Side-chain swaps in a minibinder against a DUF4279 domain

The surface covered by the binder comprised two exposed strand edges and a neighboring helix of a DUF4279 domain-containing protein from unclassified Elusimicrobiota. All structures and outcomes here came from a prediction model, not from measurement, and real binding may differ.

Target sequence: MLGRENITVRLKITSSTLTAADIEARLGMKPDESWKLGDKTGVFGAIEKAHCYALVSTPMPTASLDEHVQSILRRAAPVAAKIGEFAAQAKIQMICTIQRKTLPPISLGRDDVRWLGVMGAQLDVEVTLMPDPAREALRGGGAAGDPAKKPPTTGF

Starting sequence of the 71-residue minibinder: MTLRIRIFPPADPDGDPLTVIVERLGDAETVRLVIDFGADGRVVPAPSLDVRVSPSPDRFTVTVRLRPPRR

Backbone model:
């Protein structure tokens, strides 16, 4: 398995009342991803509980968090105030998903914070630690033979 | 293991501080921080997390480390 670091950043606007088409019309900007309330979320039968309009960062998954965040902010800045107008009817989040062997520092500039504030967005960073082979070898001495070496689910 | 770091910027970052919540998923442990740009850096003690904030006039950094198991 590649020990690659994976970073994905999305700016999501979710609402029980505003559709992605409503948001697109107001912003003049097509979403990179969208769905409707009631859509299925894959093979497990879960159903989307809100409409969603999303922009997805364009850098390679191995690029830095800052590069991913800047790619979104550059696209959103011209319409940031319009995005903020949705805050009464929608939840606005920048969601960063990070897979790393170690816990990376999270760093933001004042301008980044200003743009997030204009949009009414919160920033969610989720860090998932990948296995470290050296650390796993140290842990292995007391474990029973482990059928929990199951393959990763859809998320890895 | 998964950590979640949530950052709530104010609408006016020139005058208002921002709130950061650090959460270890799967445990009931959370750490809440209020950050001003230009303030002194600080370490916030918590049972299983070591959270450090390094603000400056133009940037801040949050560093999270897991505290070692009981010693």
């Amino acid at each position: 398995m590649l020990g690659r670091e994976n970073i994905t950043v999305r700016l999501k606007i979710t609402s029980s009342t505003l559709t992605a088409a409503d948001i697109e019309a107001r912003l003049g900007m097509k979403p990179d991803e969208s769905w409707k309330l009631g859509d299925k979320t894959g093979v497990f039968g879960a159903i989307e509980k809100a409409h969603c309009y999303a922009l997805v960062s364009t850098p390679m998954p191995t690029a830095s968090l800052d590069e991913h965040v800047q790619s979104i902010l550059r696209r959103a800045a011209p319409v940031a105030a319009k995005i903020g107008e949705f805050a009464a009817q929608a939840k606005i989040q920048m969601i960063c998903t990070i897979q790393r062997k170690t816990l990376p520092p999270i760093s933001l500039g004042r301008d980044d914070v200003r743009w997030l504030g204009v949009m009414g967005a919160q920033l969610d960073v989720e860090v998932t630690l990948m296995p470290d082979p050296a650390r796993e070898a140290l842990r292995g001495g007391g474990a029973a033979g482990d059928p929990a070496k199951k393959p990763p689910t859809t998320g890895f | 293991m998964t950590l979640r770091i949530r950052i709530f910027p104010p609408a006016d970052p020139d005058g208002d501080p921002l709130t950061v919540i650090v959460e270890r998923l799967g445990d009931a442990e959370t750490v809440r921080l209020v950050i001003d740009f230009g303030a002194d850096g600080r370490v916030v003690p918590a049972p299983s997390l070591d959270v450090r904030v390094s603000p400056s006039p133009d940037r801040f950094t949050v560093t999270v480390r897991l505290r070692p198991p009981r010693r």

The binder's first strand paired with target residues L123 to L129, and its sixth strand with target residues I106 to L108. Binder loops lay against the helix carrying R110, V113 and R114. Each step changed the binder and was compared with the parent sequence, the best design up to that point.

1. I7->S/L25->K was computed to be strongly unfavorable, and no reliable complex emerged. In the parent, binder I7 had rested on target L108 and L123, whereas loop residue L25 only grazed target E126. A small polar serine would leave those leucines poorly covered, making it the likelier cause, though the swaps were not separated.

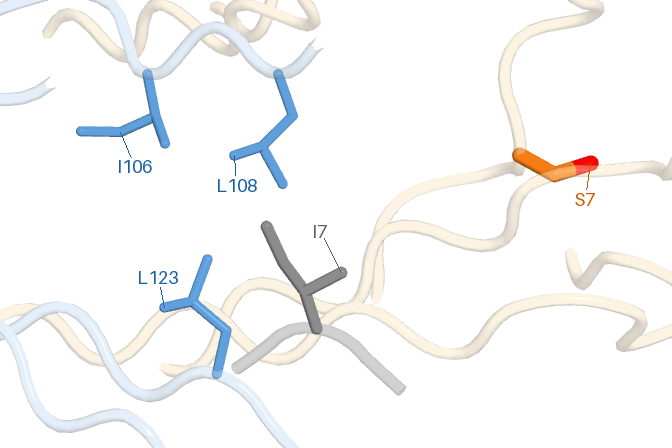
I7->S overlaid on the parent's pose near target I106, L108 and L123, with the old side chain gray, the new one orange and target residues blue. Here and below, any dashes link polar atoms that lie close in one sampled model; only those that persist from model to model count as bonds in the text.

2. F37->W/F60->L was predicted to boost binding and became the parent sequence. In its binder loop, W37 met target R110 and V113 as phenylalanine had, perhaps covering them better with its broader ring. On the sixth strand, L60 kept the backbone hydrogen bond to target L108 but gave up the packing there and a bond to target S107. Binder I7 also left L108, while binder R59 gained packing on target S107 and binder L66 on target L103. Neither swap could be credited alone.

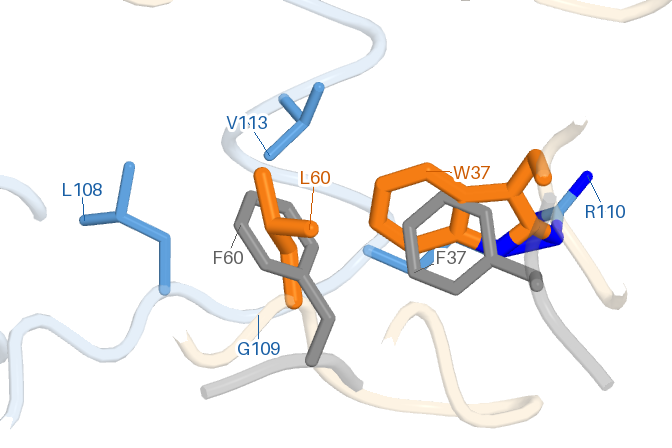
F37->W and F60->L beside target L108, G109, R110 and V113.

3. F8->H/R59->Y was far inferior by the score, leaving the binder without a dependable placement. Binder F8 had lain against target Q122. Binder R59 had formed a salt bridge with target D66, hydrogen-bonded to S107 and stretched along S107 to G109. Tyrosine lacks the charge for that bridge, a plausible cost alongside any from the smaller, more polar histidine.

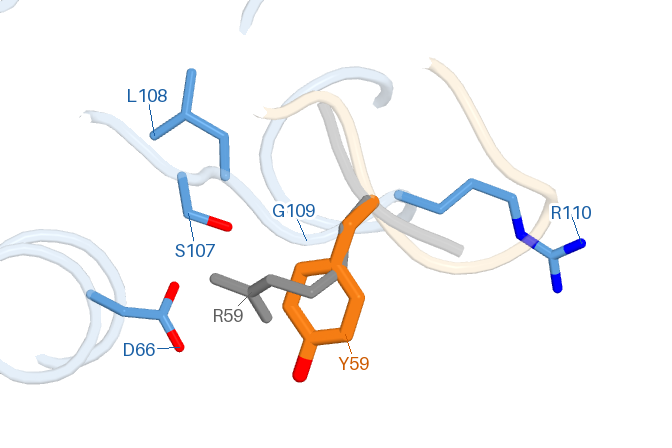
R59->Y near target D66 and S107 to R110.

4. The pair L3->V/L60->W was predicted to diminish binding. On the first strand, V3 still touched target L103 and bonded to the V127 backbone. Binder W60 added packing on target L108, as did I7, although binder P9 lost target V113. The contacts did not clearly explain the decline.

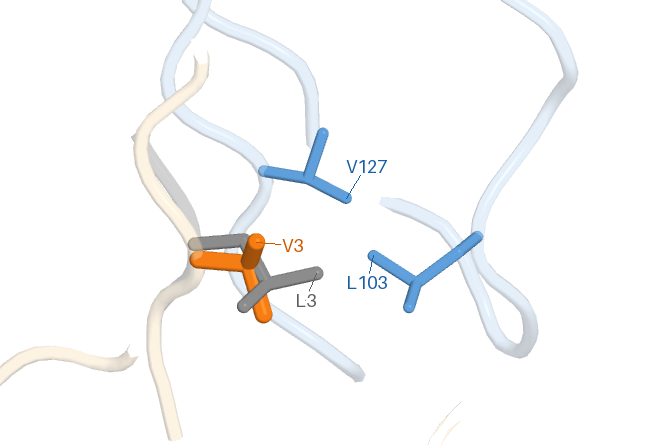
L3->V by target L103 and V127, with the parent overlaid on the new pose.

5. With L3->N/R4->E, the computed effect was highly unfavorable and the binding mode uncertain. Asparagine put a polar amide where binder L3 had met the hydrophobic target L103. Binder R4 had only brushed target V125 and E126, but glutamate there would bring like charges together. Either could have disturbed the strand pairing.

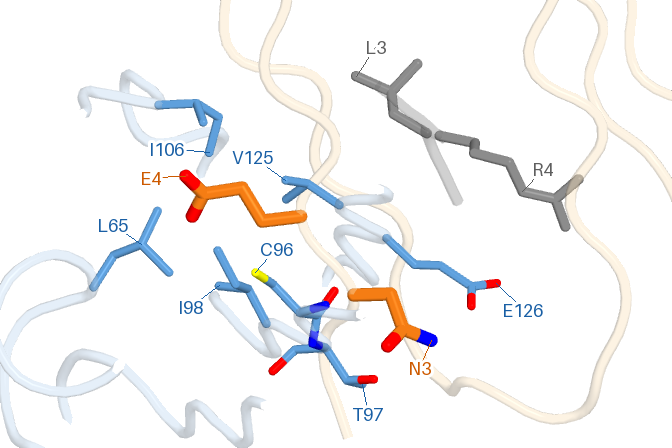
L3->N and R4->E overlaid on the parent's pose near target I106, V125 and E126.

6. I5->L/P9->L proved inferior by the score. Binder L5 retained the backbone bond to target V125 and added contact with I106, while L9, in the loop after the first strand, met target V113 and L116 as proline had. Binder R6 lost its packing on target D124, but otherwise the contacts offered little explanation.

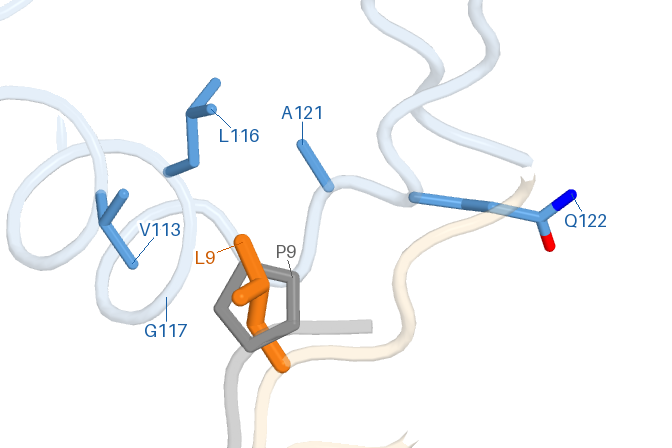
P9->L beside target V113, L116 and A121.

7. A large drop in binding was predicted for F8->Y/L60->E, which yielded no trustworthy pose. Tyrosine merely added a hydroxyl to the binder ring lying on target Q122. Glutamate placed a charge where binder L60 paired with target L108, and the cost of burying it in hydrophobic surroundings seemed the more probable problem.

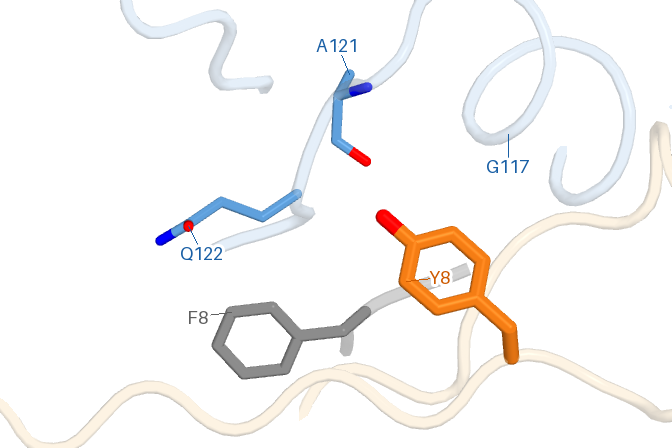
F8->Y overlaid on the parent's pose near target G117, A121 and Q122.

8. T2->S/L3->I left the score essentially unchanged, and the parent was retained. Binder S2 stayed against target E126 and added a hydrogen bond to T128. Binder I3 preserved the contact with target L103 and the backbone bond to V127, suggesting that a hydrophobic side chain of leucine's size could serve equally well.

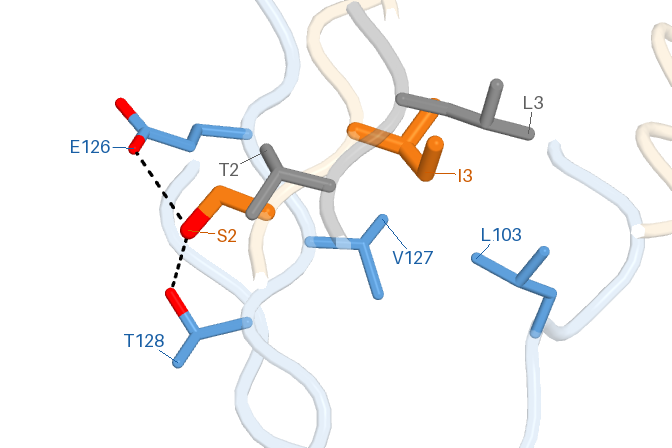
T2->S and L3->I with target L103, E126, V127 and T128.

9. I7->G/L60->W was computed to be very unfavorable. Binder G7 kept the backbone bond to target L123 but had no side chain to cover it. Binder W60 reached target L108 and L123, and binder R4 gained a salt bridge with target D124, yet these did not compensate. Glycine's flexibility may also have weakened the first strand.

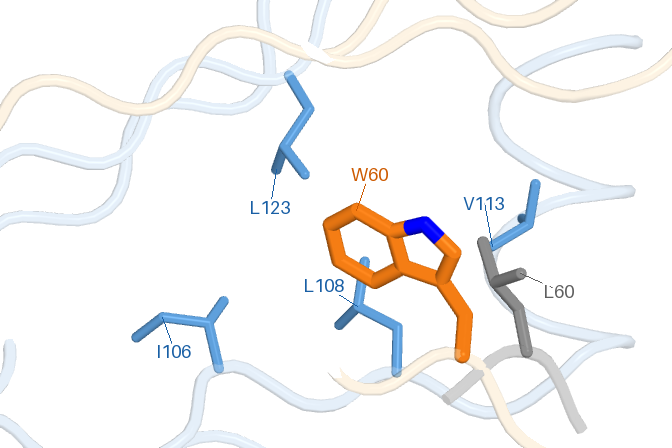
L60->W among target I106, L108, V113 and L123.

10. For I5->R/P13->Y, predicted binding fell sharply, and the model could not place the binder with confidence. Binder I5 had paired with target V125, a nonpolar setting probably ill suited to arginine. Binder P13 had rested on target R114, and tyrosine may have crowded that helix or loosened the loop.

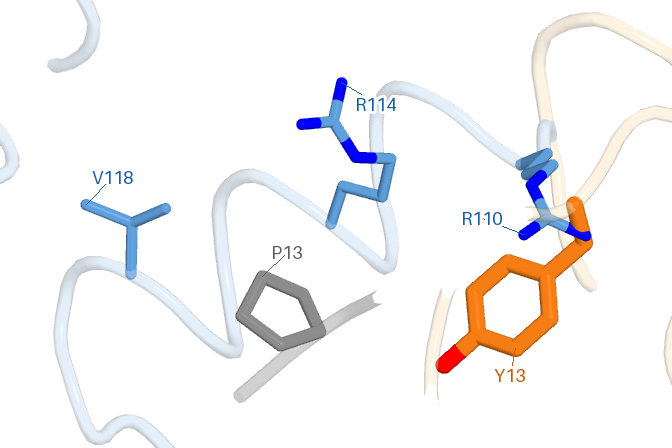
P13->Y overlaid on the parent's pose near target R110, R114 and V118.

11. I7->L/R59->Q scored as inferior to the parent sequence. Binder L7 maintained both backbone bonding and packing with target L123. Binder Q59, shorter and neutral, lost the salt bridge to target D66 and the hydrogen bonds to S107, and only skimmed that strand. Binder T61 also lost packing on S107, so the contacts pointed toward the arginine's removal.

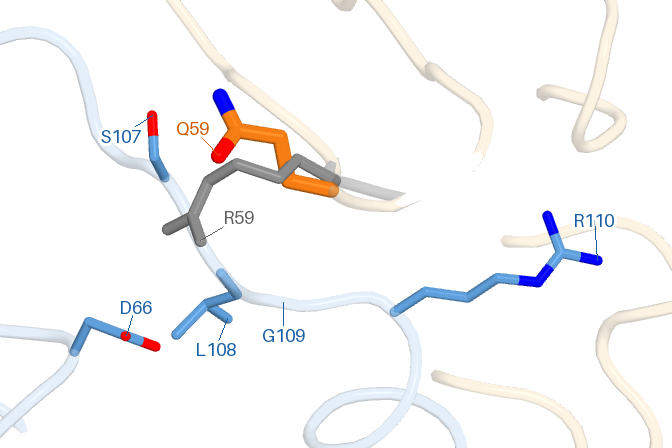
R59->Q near target D66 and S107 to R110.

12. P9->I/G41->P was computed to be favorable and was carried forward as the parent sequence. Binder I9 lay on target V113 and L116, and binder P13 gained contact with V113. Position 41, in a binder loop, had no consistent target contact before or after. Isoleucine's branched shape may have suited the helix, or proline may have stiffened the binder. Since leucine at position 9 had been part of an inferior pair, hydrophobicity alone was a doubtful explanation.

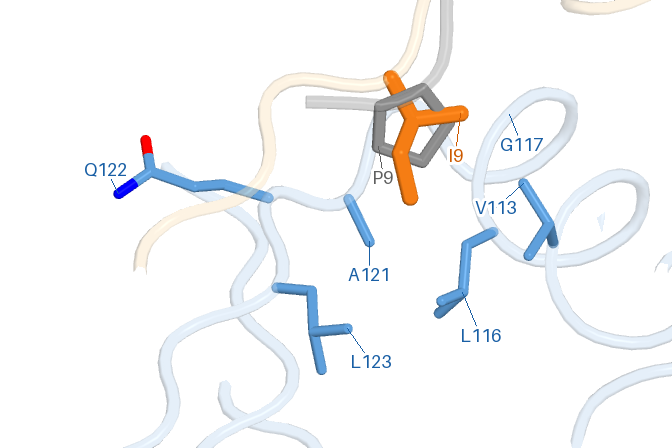
P9->I beside target V113, L116 and L123.

13. The swaps M1->F/L66->I were predicted to diminish binding. At the binder's N-terminus, F1 kept methionine's packing and backbone bond with target L129, and on the sixth strand I66 still touched target L103. Binder R4 even gained a salt bridge to target D124, so the contacts left the result unexplained.

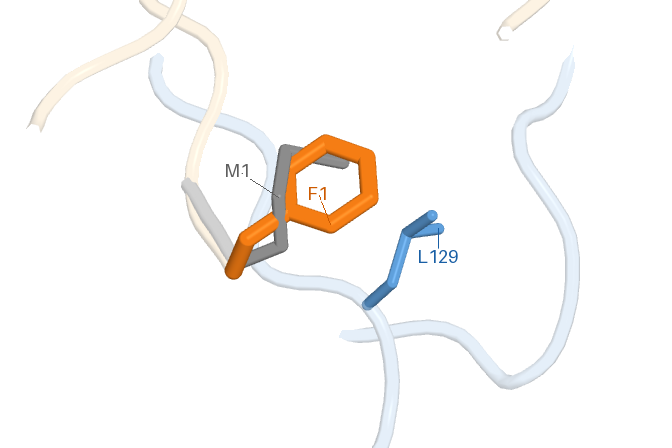
M1->F against target L129, with the parent overlaid on the new pose.

14. W37->D/R59->N was inferior by the score. Binder D37 formed a salt bridge with target R110 but surrendered the ring's packing on R110 and V113. Binder N59, like glutamine earlier, lost the links to target D66 and S107. The new charge pair apparently could not offset the combined losses.

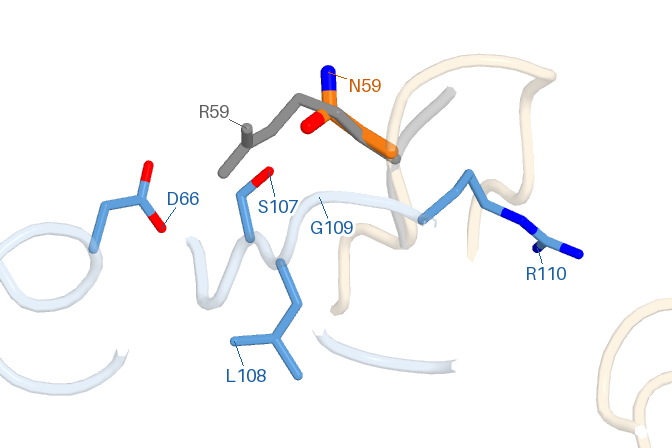
R59->N near target D66 and S107 to R110.

15. F8->Y/L66->D had an unfavorable computed effect. Binder Y8 still lay on target Q122, whereas aspartate at binder position 66 lost the contact with target L103, probably because a short charged group suits leucine poorly. That Y8 allowed a defined complex here also suggested that glutamate had been the main difficulty in step 7.

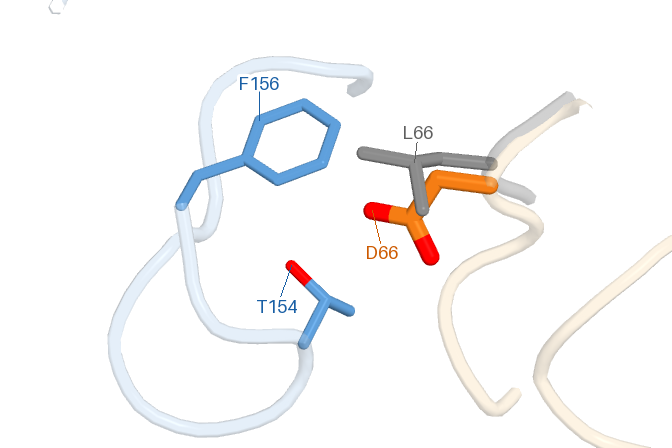
L66->D with target T154 and F156, the parent overlaid on the new pose.

16. L3->R/V62->F was predicted to diminish binding greatly. Binder R3 held the backbone bond to target V127 but no longer packed on L103, and binder M1, T2 and I9 lost packing as well. On the sixth strand, F62 added contact with target I106. A charge in this hydrophobic position may have unsettled the first strand, though the ring's bulk could have contributed.

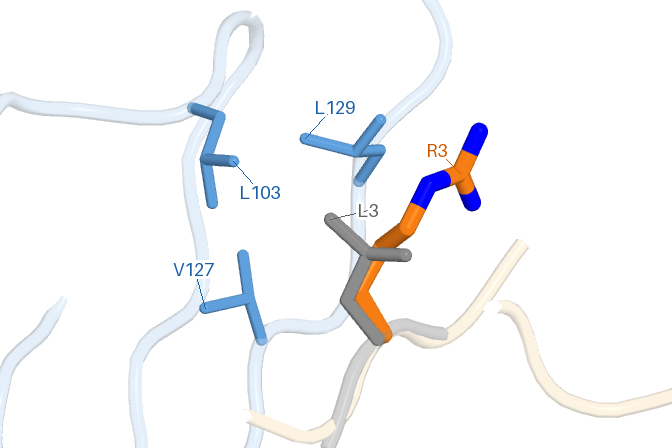
R3 from the L3->R swap near target L103, V127 and L129.

17. By the score, L3->K/L60->I was much inferior. Binder K3 lost both the packing on target L103 and the backbone bond to V127. Binder I60 added packing on target L108, and binder R4 and R6 formed salt bridges with target E126 and D124, respectively. These gains were insufficient, consistent with position 3 needing a nonpolar side chain.

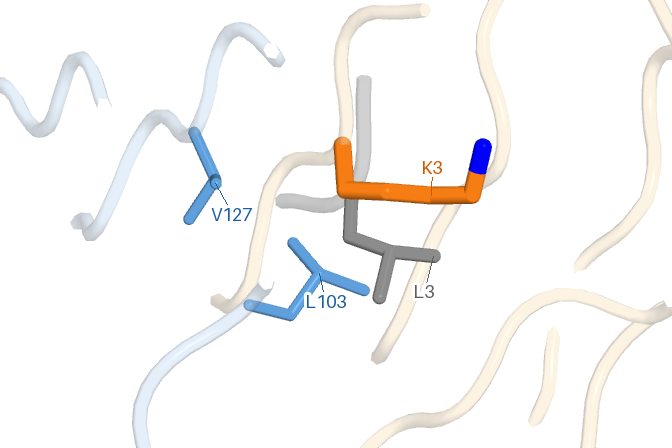
L3->K near target L103 and V127.

The best design came from step 12 and carried P9->I/F37->W/G41->P/F60->L. It was far superior to the starting design by the score, and its interface was predicted with confidence.

Final sequence: MTLRIRIFIPADPDGDPLTVIVERLGDAETVRLVIDWGADPRVVPAPSLDVRVSPSPDRLTVTVRLRPPRR

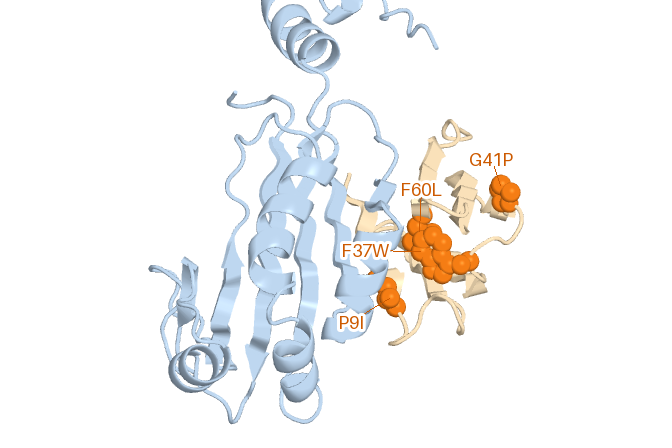
The final complex, with the target pale blue, the binder pale orange and side chains that differ from the start as orange spheres.

Although paired swaps left individual contributions uncertain, the predictions favored backbone pairing along both target strand edges, supported by aliphatic side chains. These were leucine or isoleucine at binder position 3 against target L103, isoleucine at 5 and 7 along target V125 and L123, and leucine at 60 and 66, by target L108 and L103. Binder R59 supplied the reach and charge for target D66 and S107. Against the target helix, the favored design placed I9, P13 and W37 on V113, with binder D14, never varied, bridging to R110 and R114. The predictions argued against polar or charged residues at binder positions 3, 5, 7, 60 and 66, glycine at 7, and replacing R59. Extra salt bridges did not rescue designs that had lost hydrophobic packing.